# Shaping a nanobody against thiopurine S-methyltransferase

The target is thiopurine S-methyltransferase from Flavobacteriaceae, possibly a single domain of it. The site combines a partly hydrophobic stretch of helix and loop with a strand whose backbone is available for hydrogen bonding.

Target sequence: MFDKEFWEKKYANSEAQWNAGSITTPIQQYIDQLTKKDLAILVPGIGHGHELMYLYENDFTNISGLDFTIVGALEAYGLMNNFPYGDVILEDFFEHEGQYDLIIEQTFFCSLPINKRSDYVEKMHDLLKPGGKLVGVLFDCYFNQETPPFGGNKEEYLELFKEKFNIQVLETAHNSIKPRAGRELFFIINKQHD

Starting nanobody: QWQLVESGGGLVQAGGSLRLSCTASGFTFRILFTGWYRQTAGNEREWVAFITIEGEAVYADSVKGRFTISRDNAKNTVYLQMNSLKPEDTAVYYCATRVLGPDGRVSQELYWGQGTPVTVSS

A model of the two together, with the target as the first chain:
């Protein structure tokens, strides 16, 4: 019953959300409850820059966006919206070094080759301070294709992260817009304190 | 000392064409992309087109299909071919670039040329 109509609604709302240039609802709600504005925050794979811009607009003062390149669409967006270009680092994620309180994951994990997922886990662990958190969304579906995006399921992600991280939350996103409901997992995982 | 020098502006009748050039010299930092902006009297500068070092071109809706941005890396030059010009395209045209700083961070500010006037008569 929900297969065809559900998919059509999800794609339309995902397109409308991206076209509107907004941060996703689960990530926005997580950021909104943060009170310390000087947390060291990394946003890898910034793309069109919505997450980094949201942090900037909400007075977070210690943010870094990371990508291989800046696309022309970001430049157009950034000029219209006073984007924090000075907080953007152009570097390979796997060569990046730093120590962060919080890393925000949105659509970067799904862009990586599947054989790099173990390396992603290791790198995220290296980039987090003790007690630091990786927070984001992951697809809870398979795309069955040779090119990004790549998906997965809850059990697969538990197995991937449990060796290096304490998994605080990994659940169907409750605050997704309706067309994305059941297609996203919201997660919070942390590096143990020393 | 770095420079961005625009040329190719002038007076043209509606329906005509102009080709603007922006030549970069003296930069010690990596140029990430170069764009064209325009400013009419009493207004803020508006974006027209960008081209990345990899050749990705992006256009404002008002110029799509009429303007083409291109680059010649051997000459450190970016071009804006402006066809089917309208009186509303009358403006001072500026080229600008964003660079990668020595710390690996993108420059917050654009680096601007001096501008070249374009007048499109009806």

Numbering runs sequentially along each chain, not by an antibody scheme. All structures are predicted, and every outcome comes from comparing computed interfaces rather than from measurement.

At the start, the binder's CDR3 runs along the target strand, with Gly104 and Val106 making backbone hydrogen bonds to target Leu90 and Val88, respectively. Binder Phe33, Tyr37 and Phe50 together cover a patch that includes target Ile70, Glu75 and Leu79. Each round alters the baseline, the best design so far.

## Round 1

Q: What does E54D in CDR2 do?

A: Predicted binding is about the same, so the baseline stands. Binder Glu54 only grazes target Thr69, while Asp54 forms a salt bridge with target Lys4 and lies against Glu8. Attraction to the lysine and repulsion from the glutamate may cancel.

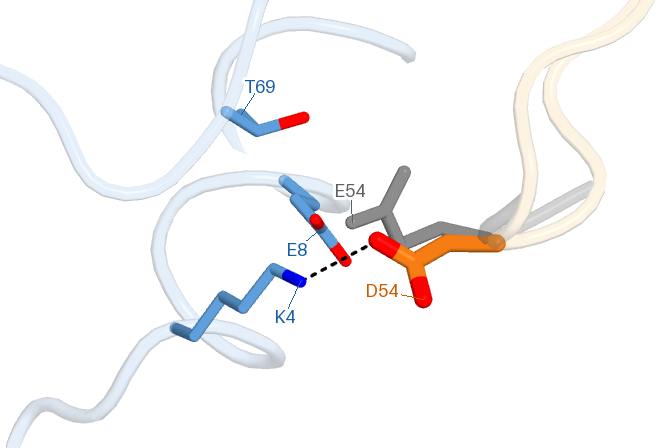
E54D near target Lys4, Glu8 and Thr69, with the old binder overlaid on the new pose, the old side chain gray, the new one orange and target residues blue. The close-ups each come from a single predicted structure, whose polar contacts are dashed; the text counts only contacts that most of the models share.

## Round 2

Q: How do V58H in CDR2 and R98L in CDR3 fare together?

A: The variant is predicted to bind more weakly and is dropped. Binder Val58 rests on target Gly72, whereas His58 meets Ala12 and hydrogen-bonds to Glu75. Binder Leu98 still touches target Tyr85 and adds Leu79, but lacks the arginine's salt bridge to Glu75. That loss may outweigh the gains, though neither substitution is tested alone.

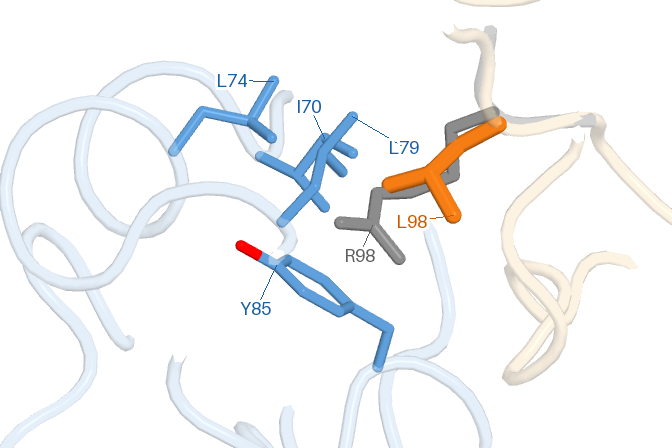
R98L with target Ile70, Leu74, Leu79 and Tyr85, the old binder overlaid on the new pose.

## Round 3

Q: What follows from T52I in CDR2 with V106T in CDR3?

A: The nanobody is predicted to bind far more weakly, with no reliable placement, and the baseline stays. Binder Thr52 has no stable contact, but Val106 nestles among target Ile70, Tyr85, Val88 and Leu90. Threonine's hydroxyl probably suits those nonpolar surroundings poorly, although Ile52 could also contribute.

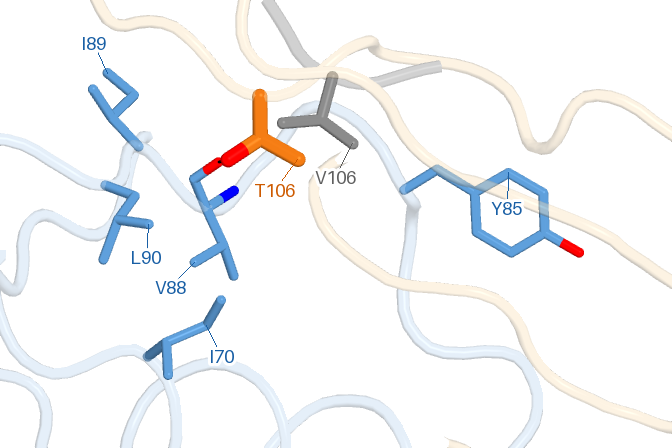
V106T among target Ile70, Tyr85, Val88, Ile89 and Leu90.

## Round 4

Q: What about the adjacent CDR3 substitutions V106P and S107G?

A: This pair is predicted to bind far more weakly and is discarded, its pose uncertain. Proline lacks the amide hydrogen that binder Val106 can offer when pairing with target Val88. Binder Ser107 only brushes target Tyr85, but glycine there might loosen the loop.

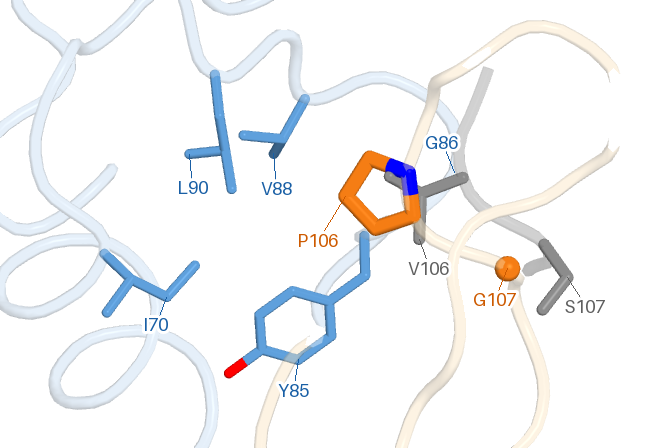
V106P and S107G beside target Ile70, Tyr85, Gly86, Val88 and Leu90.

## Round 5

Q: How does the design respond to L32T in CDR1 and F50W in CDR2?

A: It is predicted to bind much more weakly, and the baseline holds. Binder Leu32 ordinarily touches target Leu90, and Phe50 covers target Glu75, Ala76 and Leu79. Lost hydrophobic contact or added bulk could be responsible, but the variant has no dependable pose to distinguish them.

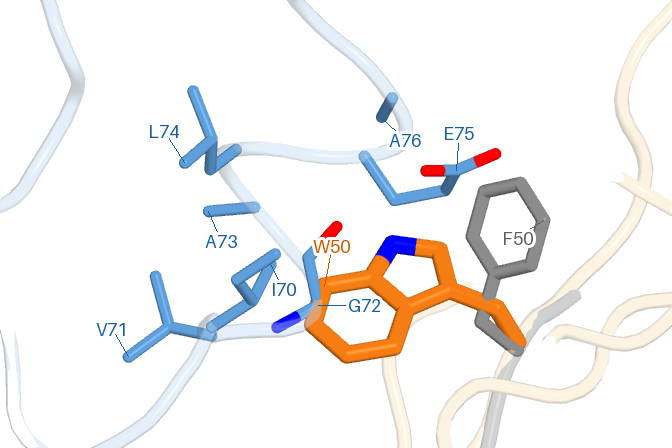
F50W beside target residues Ile70 through Ala76, the variant overlaid on the earlier pose.

## Round 6

Q: What happens when F50W comes with G104R in CDR3?

A: The variant is predicted to bind more tightly and becomes the baseline. Binder Trp50 lies on target Leu74 in place of phenylalanine's former partners. Binder Arg104 keeps the backbone pairing with target Leu90, adds hydrogen bonding to that backbone and rests against Glu91, whose charge complements its own. Elsewhere, binder Glu54 gains a salt bridge to target Lys4, and framework Trp112 meets target Met80.

Neither substitution can take sole credit. Since tryptophan is tolerated here, L32T becomes the likelier culprit in round 5.

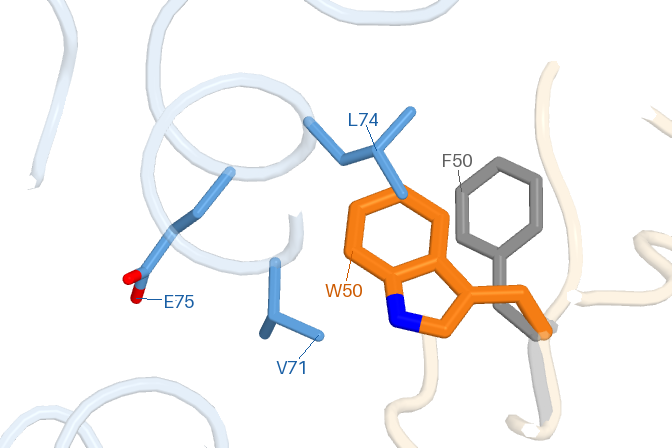
F50W with target Val71, Leu74 and Glu75, the old binder overlaid on the new pose.

## Round 7

Q: What is the effect of E54K in CDR2 plus R104V in CDR3?

A: Predicted binding is far weaker, so neither is kept. Binder Lys54 loses the salt bridge to target Lys4 and finds no lasting partner. Binder Val104 retains the backbone bond to target Leu90 but leaves Glu91. The nanobody also shifts, and its Arg98, Leu110 and Trp112 lose contacts on target Leu79 and Met80, so the cost may be spread across the interface.

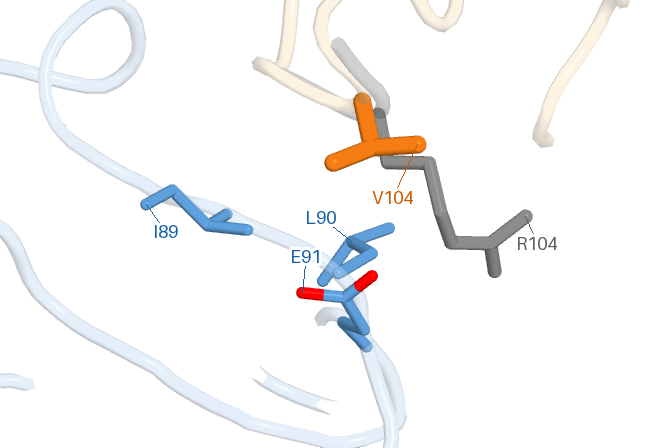
R104V beside target Ile89, Leu90 and Glu91.

## Round 8

Q: What does F33V in CDR1 do alone?

A: This design is predicted to bind more tightly and is the new baseline. Binder Phe33 touches target Ile70, Leu74 and Leu79, while valine keeps only the leucines. The contacts do not explain the gain, though a smaller hydrophobic side chain may let its neighbours settle more comfortably.

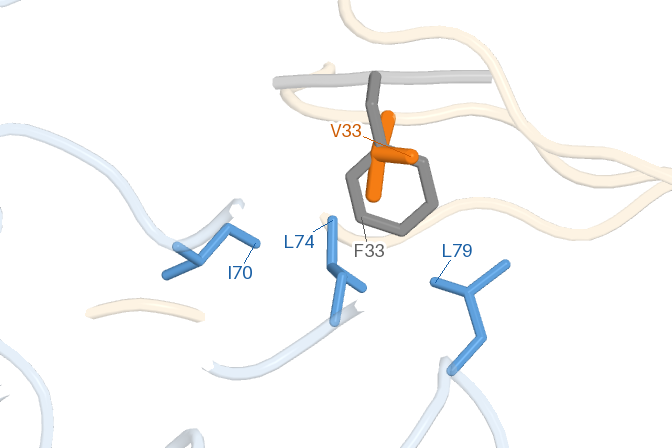
F33V with target Ile70, Leu74 and Leu79.

## Round 9

Q: How does E54D in CDR2 fare on this baseline?

A: Predicted binding is essentially unchanged, and Glu54 stays. Either acid on the binder forms a salt bridge with target Lys4 while sitting near the like charge of Glu8. Side-chain length seems to matter little here.

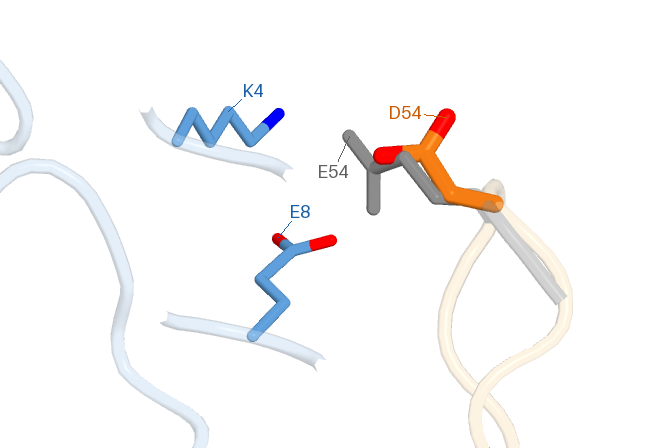
E54D beside target Lys4 and Glu8.

## Round 10

Q: What happens when R104G restores the original CDR3 residue?

A: The nanobody is predicted to bind more weakly, so Arg104 is retained. Glycine preserves the backbone bond to target Leu90 but gives up the contact with Glu91. This isolates a benefit of arginine, plausibly from its packing and positive charge beside that acid.

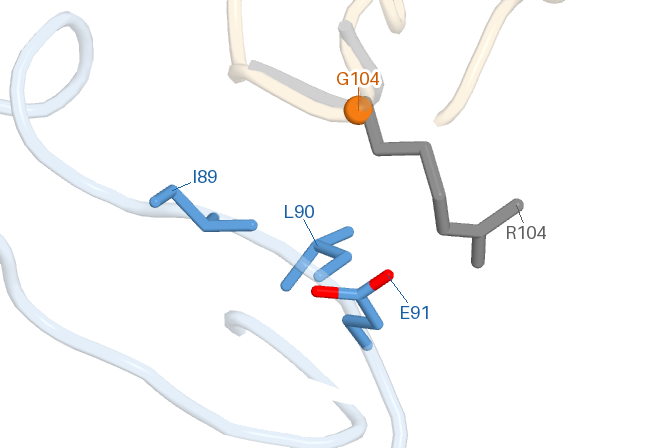
R104G alongside target Ile89, Leu90 and Glu91.

## Round 11

Q: What comes of R104Y and R105H, both in CDR3?

A: The variant is predicted to bind far more weakly and is set aside without a trustworthy pose. In the baseline, binder Arg104 lies against target Glu91, and Arg105 against target Ile89. Rings with little or no charge may fit along this strand less well than flexible, positive side chains.

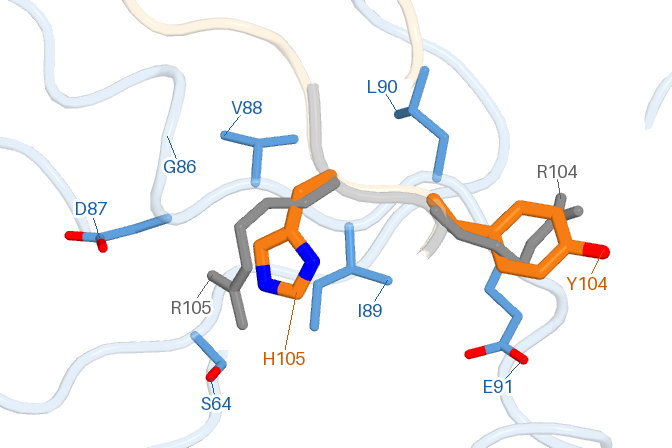
R104Y and R105H with target Ser64 and Gly86 through Glu91.

## Round 12

Q: And R105Y with V106W in the same loop?

A: Modelled binding is much weaker, the placement is unresolved, and the baseline remains. Tryptophan is probably too large for the space binder Val106 fills between target Ile70, Tyr85, Val88 and Leu90. Binder Tyr105 may also disturb the contact with target Ile89.

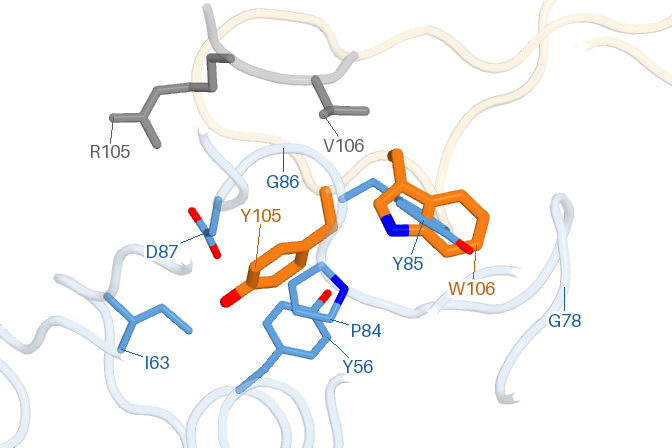
V106W and R105Y near target Tyr56, Ile63, Gly78 and Pro84 through Asp87, the variant overlaid on the earlier pose.

## Round 13

Q: How do L32Y in CDR1 and L110N in CDR3 affect the design?

A: It is predicted to bind far more weakly, with no clear pose, and both are rejected. Binder Leu32 contacts target Ile70 and Leu90, while binder Leu110 covers target Leu79 and Met80. Tyrosine may crowd the first hydrophobic patch, and polar asparagine may cover the second poorly.

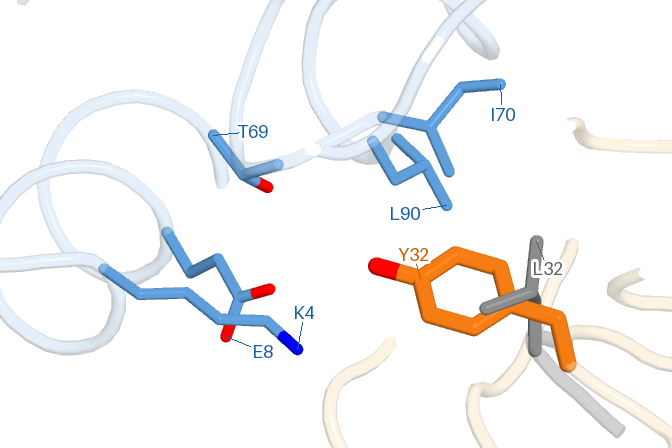
L32Y with target Lys4, Glu8, Thr69, Ile70 and Leu90.

## Round 14

Q: What do V33M and G35Y do within CDR1?

A: The pair is predicted to bind much more weakly and is not carried forward. Binder Val33 sits on target Leu74 and Leu79, with Gly35 just reaching the latter. Enlarging both could overfill this space, though there is no reliable pose to confirm it.

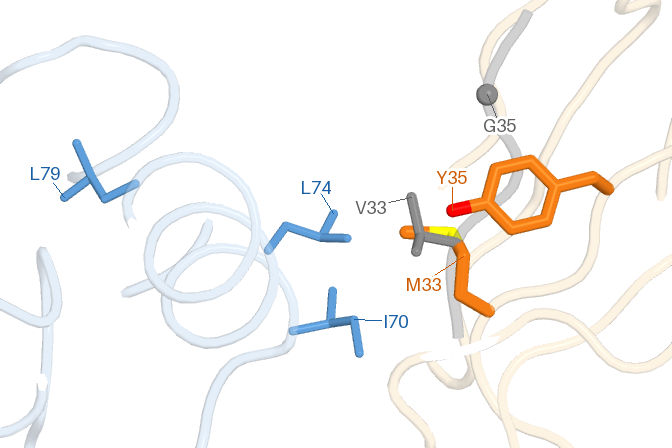
V33M and G35Y near target Ile70, Leu74 and Leu79.

## Round 15

Q: What results from R104I and V106L in CDR3?

A: Binding is computed to be far weaker, with an uncertain arrangement, so the baseline is kept. Isoleucine removes the binder's positive charge beside target Glu91. Leucine stays hydrophobic but is longer than valine and branches differently, which may spoil the fit against target Tyr85, Val88 and Leu90.

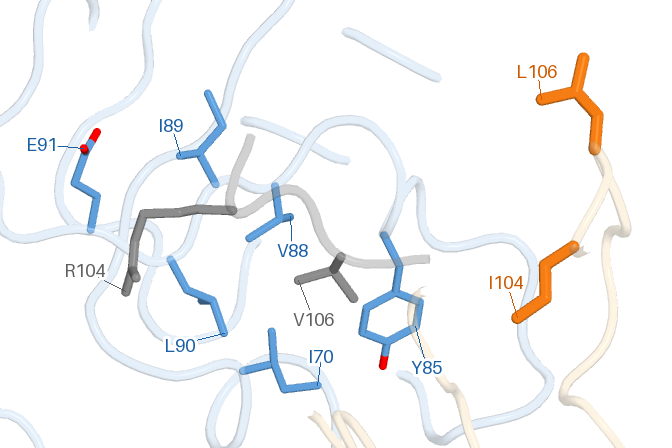
V106L and R104I with target Ile70, Tyr85 and Val88 through Glu91, the variant overlaid on the earlier pose.

## Round 16

Q: Where do R105L and V106D in CDR3 lead?

A: This variant is predicted to bind far more weakly, cannot be placed reliably and is dropped. Aspartate would bring a charge into the hydrophobic surroundings of binder Val106, where shedding water is likely costly. The effect of binder Leu105, replacing the arginine on target Ile89, cannot be separated out.

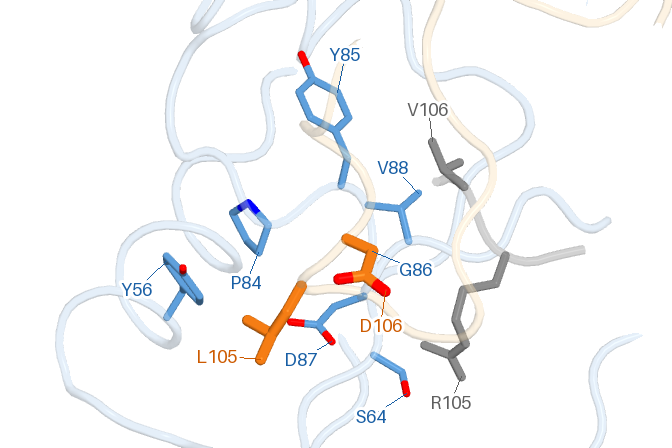
V106D and R105L near target Tyr56, Ser64 and Pro84 through Val88, the variant overlaid on the earlier pose.

## Round 17

Q: What does the charge reversal R104E in CDR3 do?

A: The design is predicted to bind far more weakly, and Arg104 stays. Binder Glu104 still pairs with target Leu90 and touches Glu91, but the nanobody moves. Its Thr52 and Glu54 reach target Ile70, while its Tyr37 loses target Leu79 and its Arg98 loses both Leu79 and Tyr85. Repulsion from target Glu91 is a plausible cause, consistent with the milder cost of neutral glycine.

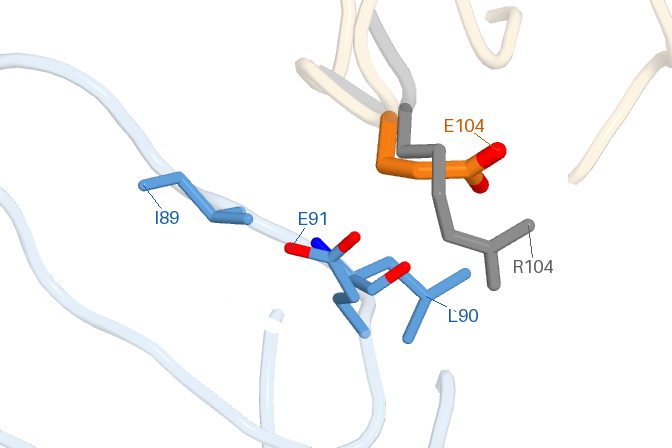
R104E next to target Ile89, Leu90 and Glu91.

## Round 18

Q: How do R30P in CDR1 and V58N in CDR2 fare?

A: The variant is predicted to bind more tightly and becomes the baseline. Binder position 30 has no stable target contact before or after, and position 58 trades a glancing touch on target Ala12 for one on Glu75. Binder Trp50 gains contact with target Glu75, while binder Val106 loses target Ile70. These small changes leave the gain unexplained, though proline might stiffen CDR1.

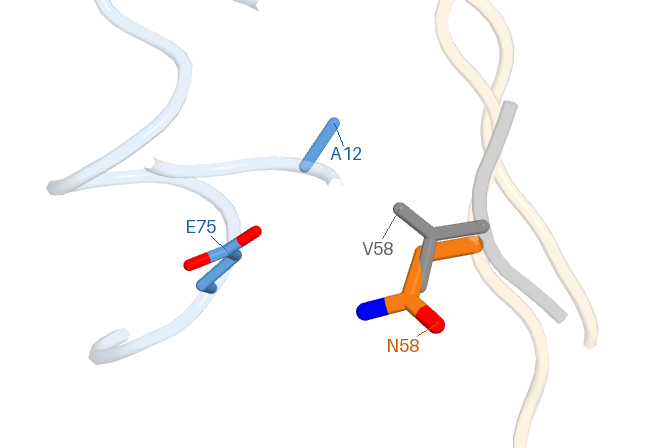
V58N with target Ala12 and Glu75.

## What this target wants

The best design is that of round 18, carrying R30P, F33V, F50W, V58N and G104R. It is predicted to bind far more tightly than the start, with a confidently modelled interface.

Final nanobody: QWQLVESGGGLVQAGGSLRLSCTASGFTFPILVTGWYRQTAGNEREWVAWITIEGEANYADSVKGRFTISRDNAKNTVYLQMNSLKPEDTAVYYCATRVLGPDRRVSQELYWGQGTPVTVSS

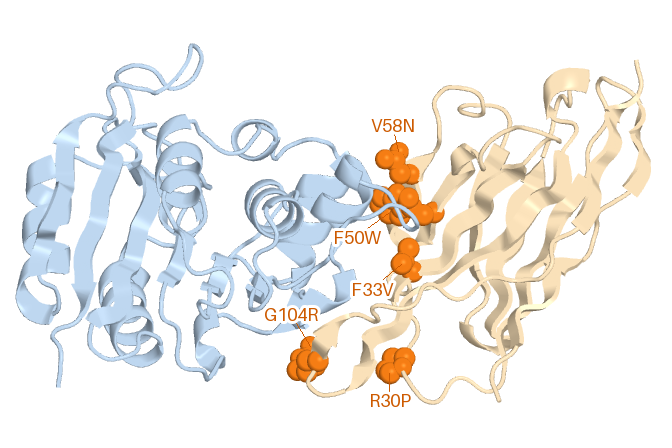
The whole final complex, with the target pale blue, the binder pale orange and side chains that differ from the start as orange spheres.

The predictions favor a CDR3 whose backbone pairs with target Val88 and Leu90. Binder position 104 does best with arginine beside target Glu91. Position 106 appears to need compact, hydrophobic valine, although every replacement comes with a second substitution. Between them, binder Arg105 lies on target Ile89 and hydrogen-bonds to Ser64.

They also favor hydrophobic cover of modest size at binder Leu32, over target Ile70 and Leu90, and at binder Val33, which joins the larger Trp50 on target Leu74 and Leu79. Binder Tyr37, Leu110 and Trp112 gather around the target's Leu79–Met80 loop, whose backbone also bonds to binder Arg98. Either acid at binder position 54 can pair with target Lys4.

The clearest thing to avoid is a negative charge at binder position 104. Paired substitutions also argue, less directly, against proline, polar or larger residues at 106, added bulk at 33 and 35, lysine at 54, and replacing Leu32, Arg98, Arg105 or Leu110.